The target is a minor tail protein from Micromonospora.

Target sequence: MPVVPETKPAWANGIDALNSTNLNAYVRDPLRFLMRKPAAKVRQSVTQSFTSGTWTAVLFGVEDFDTDLDGIGGHSTSSSTSRYTARYPGLYLCGGGISWANNTTGRRGVRWAVNGSSVLGTEVLIQSTAGANVNSVVARTTLIYLDIGDYVELYAMQDSGAALGTAVTADNQPAMSVTWDRMVAS

Starting minibinder sequence: SKMSAEEFFDMKSKYPEEQRALERAFLKFKREHGGEIEVDDLTDEHLKEIARETAKRLNIEVDFQ

This is the structural model for those sequences.
């Protein structure tokens, strides 16, 4: 469903403006959505191996939650586990990060992608550092517009010259969080 | 200068500011009335109070009938 166009309609005075029907439709129903905003927090608990030099979507097999008004959610733990797929249009606040197994060579990167294409202004690149679990990279926290059916993913890259896995011990598990923030004015 | 109640109620999908004002009005209501009232439990008088607070936060005078 596309964003509803902004309008300034001509209004006629209504006799029933504060009746139960209008209060439910225009106060209660919007509040139900706003109190149950689409939101998910997902984590990786099984190491994912990354090919050197290739940007690859991070897989998330664990859900802390994936909730919305309908109770359906936007993430799956069984297929395409990298994706959060929007069921409601709007600006989604996205945050997350990844941790890498210890390796001192090359760079480590993350970025956001929508429908497989990178989102401008979201790429982070750092030089690796020594030490187990010290190669953590935080994704930029940012608002990303998603229409219904669009999906957002966290992409990651390493260029150590060999395959490199993620670090998935409890406190450093790669994670992604998304929450619906607001409609976009049209 | 006064917006009709129908104009006010049509705002729910127009602007982020109206959505935020409605959300903030409800959260204020919850704090002032014990914190445990859920949306489904609101009475018509509660909904009117929330609508009035929403209009106040938007700096809009509304003619509620």
């Amino acid at each position: 469903m596309p964003v509803v166009p902004e309008t300034k309609p001509a209004w006629a005075n209504g006799i029933d403006a504060l009746n139960s029907t209008n209060l439910n439709a225009y106060v209660r129903d919007p509040l139900r959505f706003l109190m149950r905003k689409p939101a998910a927090k997902v984590r990786q608990s099984v190491t994912q191996s990354f090919t050197s030099g290739t940007w690859t979507a991070v897989l998330f097999g664990v859900e802390d939650f994936d909730t919305d008004l309908d109770g359906i959610g936007g993430h799956s733990t069984s297929s395409s586990t990298s994706r959060y797929t929007a069921r409601y249009p709007g600006l989604y606040l996205c945050g997350g990060g990844i941790s890498w197994a210890n390796n001192t060579t090359g760079r480590r990167g993350v970025r956001w992608a929508v429908n497989g294409s990178s989102v401008l202004g979201t790429e982070v690149l750092i030089q690796s550092t020594a030490g187990a679990n010290v190669n953590s990279v935080v994704a930029r926290t940012t608002l990303i517009y998603l229409d219904i059916g669009d999906y957002v993913e966290l992409y990651a890259m390493q260029d150590s010259g060999a395959a490199l896995g993620t670090a998935v011990t409890a406190d450093n598990q790669p994670a992604m969080s998304v929450t619906w923030d607001r409609m976009v004015a049209s | 200068s006064k917006m009709s109640a129908e104009e006010f109620f049509d705002m729910k999908s127009k602007y982020p500011e109206e959505q935020r004002a409605l959300e903030r009005a409800f959260l204020k209501f919850k704090r002032e009335h014990g914190g445990e009232i859920e949306v489904d439990d609101l009475t018509d008088e509660h909904l009117k109070e929330i609508a009035r607070e929403t209009a106040k936060r938007l700096n809009i005078e509304v003619d509620f009938q």

Every structure here, and every gain, loss or tie, is a computed estimate rather than a measurement.

## Design 1: Asp44→Asn

Q: Asp44, in the binder's third helix, hydrogen-bonds to the target's Ser20 and rests against both it and Leu23. What happens when Asp44→Asn removes the charge?

A: Predicted affinity falls. Asn44 keeps the same contacts, although binder Gln19 loses a hydrogen bond to the backbone of target Met183. A negative charge often stabilizes the start of a helix, which may favor aspartate here. The starting sequence remains the template, the best design so far and the basis for the next mutation.

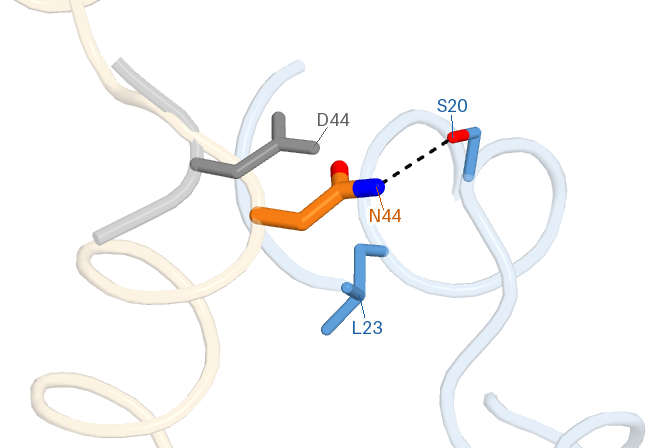
Asp44→Asn beside target Ser20 and Leu23, with the old side chain in gray, the new one in orange and target residues in blue. Throughout, dashed lines are the polar contacts of just the one model drawn; some don't hold up in repeat predictions, and the text doesn't count them.

## Design 2: Phe9→Leu and Ala51→Leu

Q: Phe9, in the binder's first helix, touches target Leu18, Tyr26 and Val27, while Ala51 in the third hardly reaches Val27. How do Phe9→Leu and Ala51→Leu fare together?

A: The pair ranks better and becomes the template. Leu9 touches only Tyr26, Leu51 settles against Val27, and binder Ala5 picks up Leu18. Binder Gln19 loses its hydrogen bond to target Met183, and binder Val39 its contact with target Met35. Redistributing bulk may fit this hydrophobic patch better, though the comparison cannot credit either mutation alone.

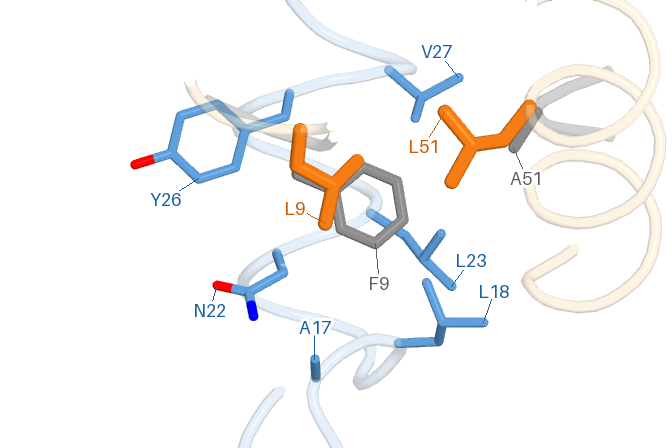
Phe9→Leu and Ala51→Leu, with target Leu18, Leu23, Tyr26 and Val27.

## Design 3: Asp40→Glu

Q: Asp40, in a binder loop, forms a salt bridge with target Arg32. Does the extra reach of Asp40→Glu matter?

A: The design ranks about the same, so the template keeps aspartate. Glu40 preserves the salt bridge and also lies against Arg32, while binder Arg20 comes near the similarly charged target Arg182. Either acid seems able to supply the charge this spot uses.

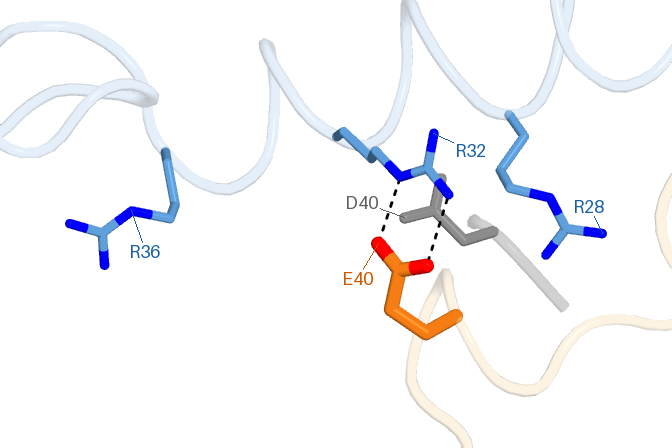
Asp40→Glu near target Arg28, Arg32 and Arg36.

## Design 4: Leu9→Ile

Q: Binder Leu9 leans on target Tyr26. What comes of Leu9→Ile, which moves the side chain's branch closer to the backbone?

A: Predicted affinity is essentially unchanged, and Leu9 stays. Ile9 meets Tyr26 too, suggesting that the exact branching matters little for a hydrophobic side chain of this size.

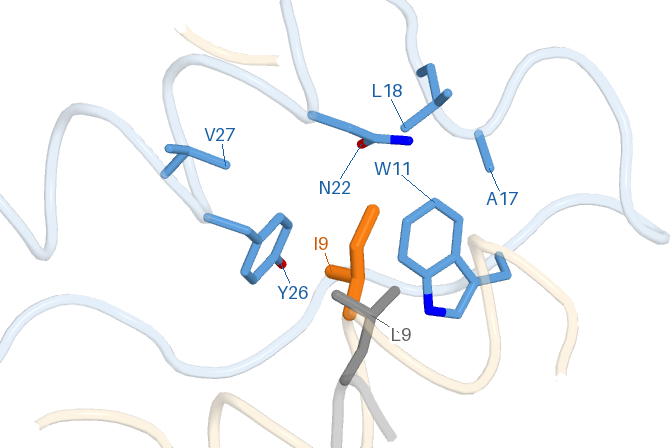
Leu9→Ile among target Trp11, Leu18, Tyr26 and Val27.

## Design 5: Ala5→Leu and Leu47→Ile

Q: Ala5 in the binder's first helix touches target Leu18, and Leu47 in the third sits against target Leu23, Val27 and Arg28. What do Ala5→Leu and Leu47→Ile do?

A: They are expected to hurt badly, and neither is kept. The binder can no longer be placed reliably on the target. Leu5 may be too large for its space, or Ile47 may fit poorly where leucine did, but their effects cannot be separated.

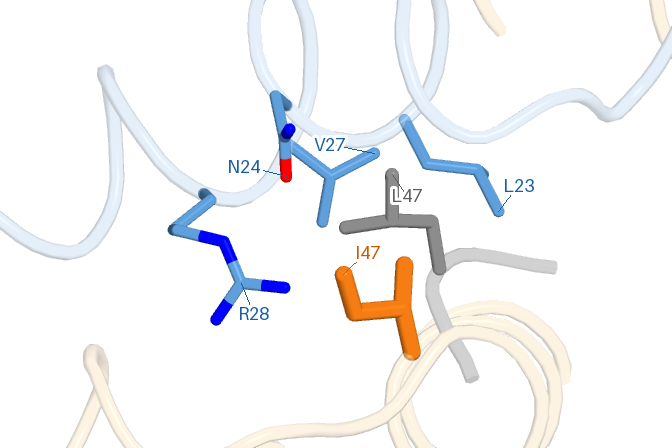
Leu47→Ile, one of the two mutations, with target Leu23, Val27 and Arg28.

## Design 6: Leu22→Pro

Q: Leu22, in the binder's second helix, contacts target Pro30 and Leu31. How does Leu22→Pro compare?

A: It ranks far worse, leaving the template as it is. No dependable model of the complex emerges. Proline lacks the backbone hydrogen that a helix needs for its internal bonding, so it probably distorts a helix that carries much of the interface.

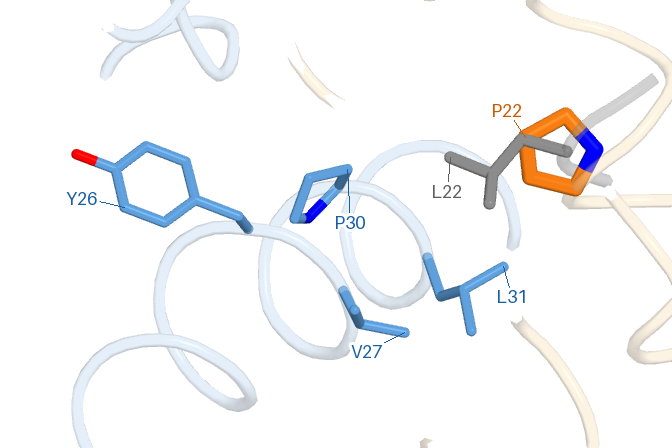
Leu22→Pro beside target Tyr26, Val27, Pro30 and Leu31.

## Design 7: Glu23→Asp

Q: Also in the second helix, Glu23 lies along target Leu34 and Met35 and forms a salt bridge with target Lys37. What is the effect of shortening it with Glu23→Asp?

A: Predicted affinity falls, so Glu23 stays. Asp23 only grazes the two hydrophobic residues, the salt bridge is gone, and the binder shifts on the target. Glutamate's extra carbon likely provides both a nonpolar surface and the reach to meet Lys37.

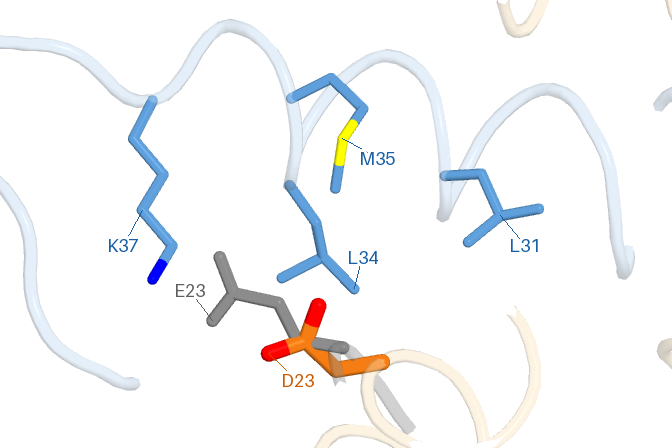
Glu23→Asp with target Leu34, Met35 and Lys37.

## Design 8: Asp44→Pro

Q: Binder Asp44 still hydrogen-bonds to target Ser20 and contacts Leu23. What does Asp44→Pro do at the start of the third helix?

A: This mutation is expected to hurt and is dropped. Pro44 makes little contact with either residue and cannot form the side-chain hydrogen bond. In the preceding binder loop, Val39 gains contact with target Met35, but both Val39 and Leu42 lose their backbone hydrogen bonds to target Arg28. The disturbance appears to spread into the loop.

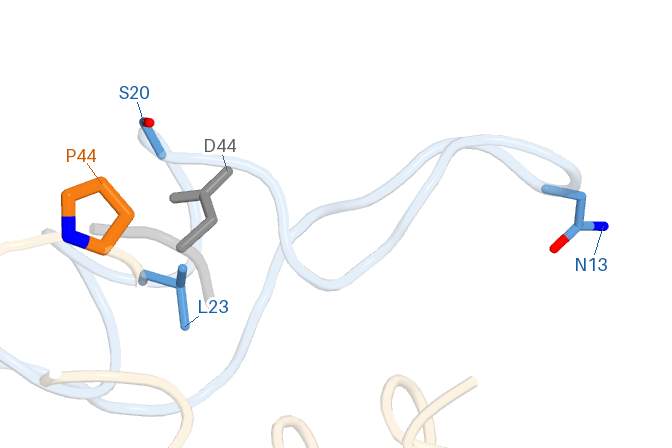
Asp44→Pro near target Asn13, Ser20 and Leu23.

## Design 9: Leu9→Thr

Q: Binder Leu9 offers target Tyr26 a purely nonpolar surface. How does the smaller, more polar side chain of Leu9→Thr perform?

A: It ranks worse, and the template keeps leucine. Thr9 still touches Tyr26 and adds a contact and a hydrogen bond with target Trp11, so the contacts alone do not explain the result. Perhaps the new bond fails to repay the cost of stripping water from a hydroxyl and giving up hydrophobic bulk.

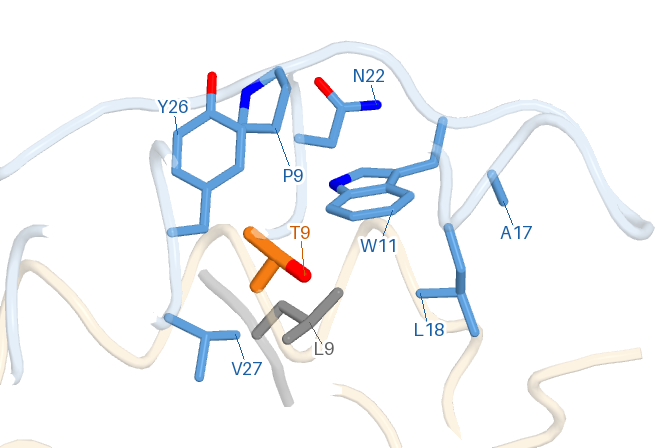
Leu9→Thr among target Trp11, Leu18 and Tyr26.

## Design 10: Lys12→Met

Q: Lys12, in the binder's first helix, rests on target Tyr26 and hydrogen-bonds to its backbone. What follows from Lys12→Met, an uncharged replacement of similar shape?

A: Predicted affinity rises, and Met12 joins the template. It scarcely reaches Tyr26, but binder Ser13 now contacts that residue, and binder Lys14 forms a backbone-to-backbone hydrogen bond with target Ser186. Binder Arg20 also approaches target Arg182, a potentially repulsive pairing. The benefit may come from the way neighboring residues settle, since methionine itself adds so little contact.

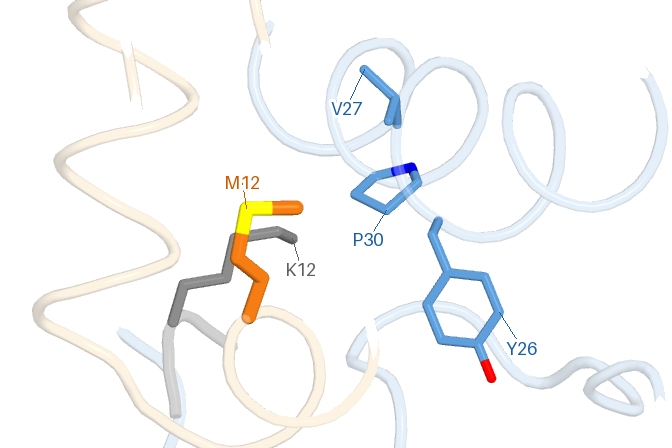
Lys12→Met beside target Tyr26, Val27 and Pro30.

## Design 11: Glu6→Gln and Ala21→Val

Q: Glu6 in the binder's first helix touches target Trp11 and Ala17, while Ala21 in the second has no consistent target partner. What do Glu6→Gln and Ala21→Val change?

A: Together they rank worse, and both are set aside. Gln6 keeps the same partners, Val21 still has none, and binder Ser13 gains contact with target Lys8. None of this explains the decline. The lost charge or valine's weaker preference for helices could be responsible.

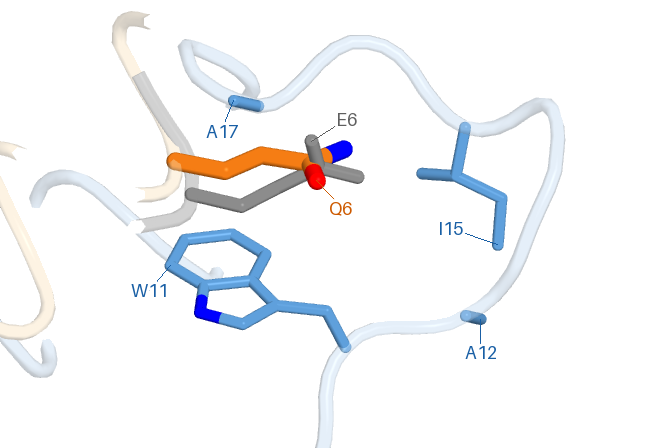
Glu6→Gln, one of the two mutations, with target Trp11 and Ala17.

## Design 12: Tyr15→Leu

Q: Tyr15, in the loop between the binder's first two helices, touches target Ala185. Does removing its ring with Tyr15→Leu make a difference?

A: Predicted affinity holds about level, and Tyr15 stays. Leu15 only brushes target Met183 and Ala185, which suggests that the tyrosine's contact contributes little.

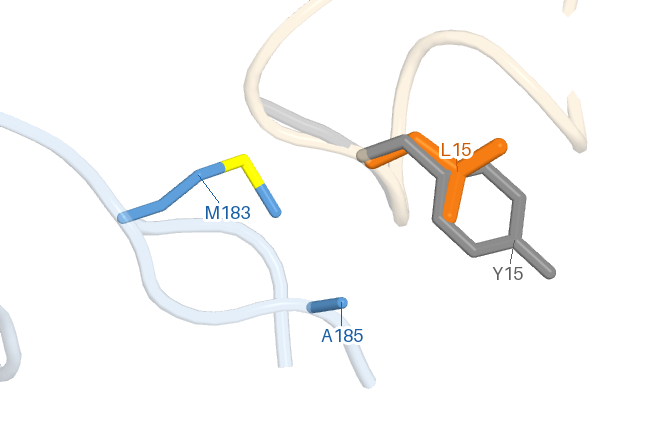
Tyr15→Leu next to target Met183 and Ala185.

## Design 13: Leu9→Arg and Asp44→Trp

Q: In the current template, Leu9 contacts target Trp11 and Tyr26, and Asp44 meets target Leu23 while hydrogen-bonding to Ser20. How do Leu9→Arg and Asp44→Trp fare?

A: Predicted affinity falls sharply, and neither is carried forward. The binder's position becomes too uncertain to read contacts from. Arginine brings a charge into a hydrophobic patch, and tryptophan replaces a small acid with a bulky ring system. Either or both could be to blame.

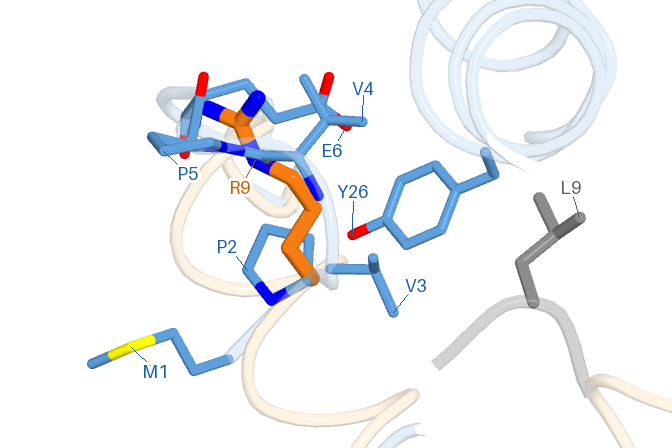
Leu9→Arg, with the variant laid onto the earlier design's pose, shown with target Met1 through Glu6 and Tyr26.

## Design 14: Leu9→Phe

Q: Binder Leu9 sits against two aromatic target residues, Trp11 and Tyr26. What happens when Leu9→Phe restores the starting residue, now alongside Met12 and Leu51?

A: The design ranks far worse, so leucine remains. Phe9 touches both aromatics, but three other binder residues lose their target partners: Ala5 leaves Leu18, Ser13 leaves Tyr26, and Lys14 loses its backbone bond to Ser186. The larger ring probably keeps the first helix from seating closely. This isolates a preference for leucine over phenylalanine, at least in this template.

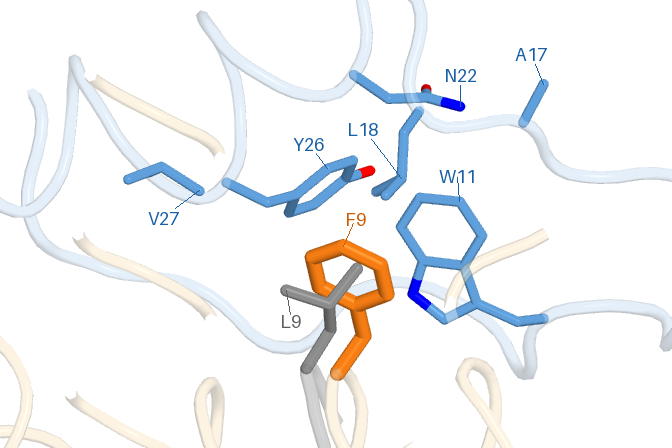
Leu9→Phe among target Trp11, Leu18, Tyr26 and Val27.

## Design 15: Lys48→Arg

Q: Lys48, in the binder's third helix, lies across target Leu18 and Leu23. What does Lys48→Arg do?

A: It is expected to neither help nor hurt, and Lys48 stays. Arg48 keeps both contacts and adds a hydrogen bond to the backbone of Leu18. The nonpolar stretch common to both side chains may matter more than the bonding at the tip.

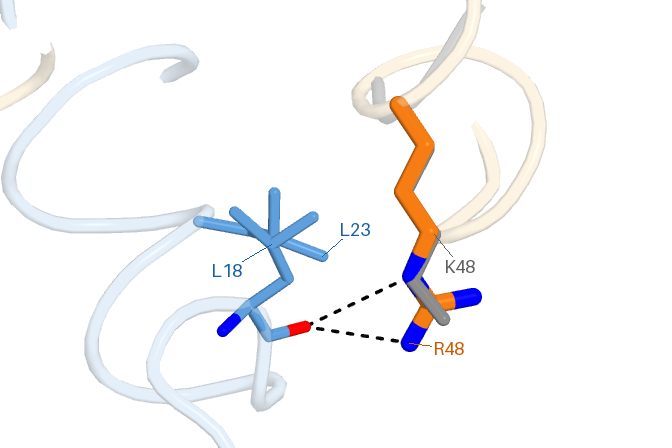
Lys48→Arg with target Leu18 and Leu23.

## Design 16: Leu51→Pro

Q: Leu51 contacts target Val27 from within the binder's third helix. How does Leu51→Pro compare?

A: The two rank about equally, and the template keeps Leu51. Pro51 still meets Val27, binder Ile50 gains contact with target Leu31, and binder Asp44 sits less snugly against target Ser20. Proline usually strains a helix, and the contacts do not clearly explain its tolerance here. The result does suggest that leucine's full bulk is dispensable.

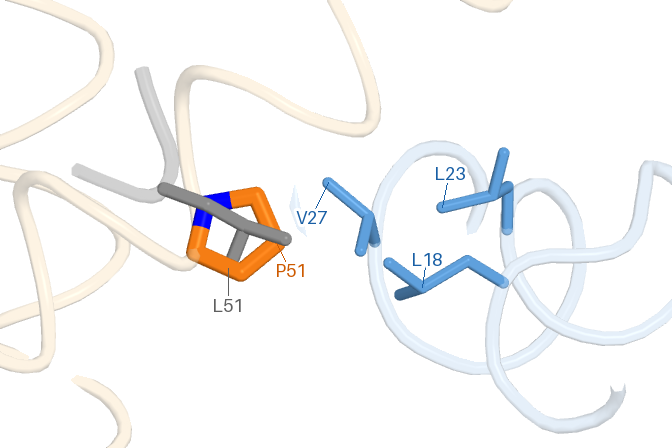
Leu51→Pro near target Leu18, Leu23 and Val27.

## Design 17: Ser13→Tyr

Q: Ser13, near the end of the binder's first helix, touches target Tyr26. What comes of adding a ring with Ser13→Tyr?

A: Predicted affinity falls, and serine stays. Tyr13 contacts both Tyr26 and target Pro30, so lost contact is not the explanation. The ring may simply be awkward to accommodate where a small residue already fits.

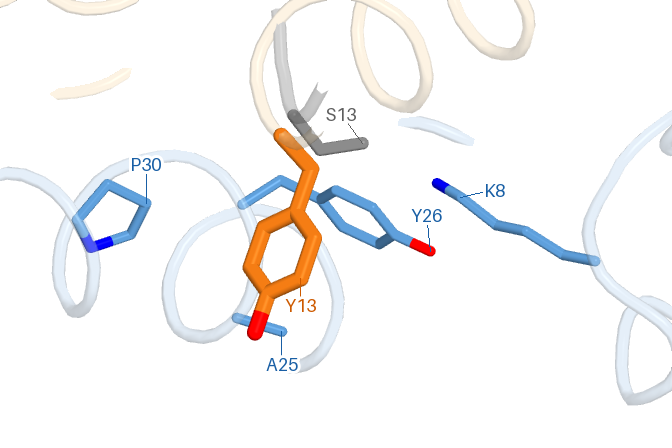
Ser13→Tyr beside target Lys8, Ala25, Tyr26 and Pro30.

## What this target wants

The best design overall is design 10, which carries Phe9→Leu, Lys12→Met and Ala51→Leu. It ranks far better than the starting binder, and its interface is predicted with confidence.

Final sequence: SKMSAEEFLDMMSKYPEEQRALERAFLKFKREHGGEIEVDDLTDEHLKEILRETAKRLNIEVDFQ

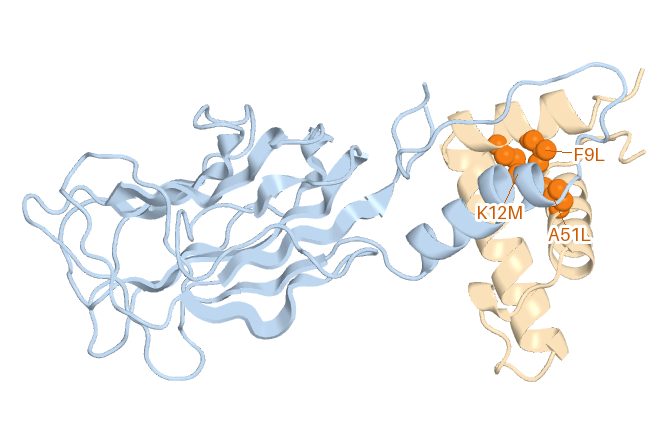
The whole final complex, with the target in pale blue, the binder in pale orange and the side chains that differ from the start as orange spheres.

The predictions favor a binder that covers the target's hydrophobic surface, from Trp11 and Leu18 to Leu34 and Met35, with side chains of well-matched size. Binder position 9, facing Trp11 and Tyr26, does best with a medium aliphatic residue such as leucine or isoleucine. Nearby, methionine is preferred to lysine at 12, and serine to tyrosine at 13. In the modelled complex, binder Leu22, Phe26 and Leu27 cover target Leu31 and Met35, while binder Ala5, Leu47, Lys48, Leu51 and Phe64 cover target Leu18, Leu23 and Val27, though several of these are never tested alone.

Around that core, the predictions favor specific polar partners: glutamate at 23 to reach target Lys37, either acid at 40 for target Arg32, and aspartate at 44 for target Ser20. The binder loop also offers the backbone of Val39 and Leu42 to target Arg28. Positions 15, 48 and 51 tolerate the substitutions tried in their templates.

The choices expected to hurt include phenylalanine or threonine at 9, proline at 22, a shorter acid at 23, and asparagine or proline at 44. Leu5 with Ile47, Gln6 with Val21, and Arg9 with Trp44 are disfavored as pairs. An added contact or hydrogen bond does not by itself raise predicted affinity, so each side chain is best judged by how the whole interface settles around it.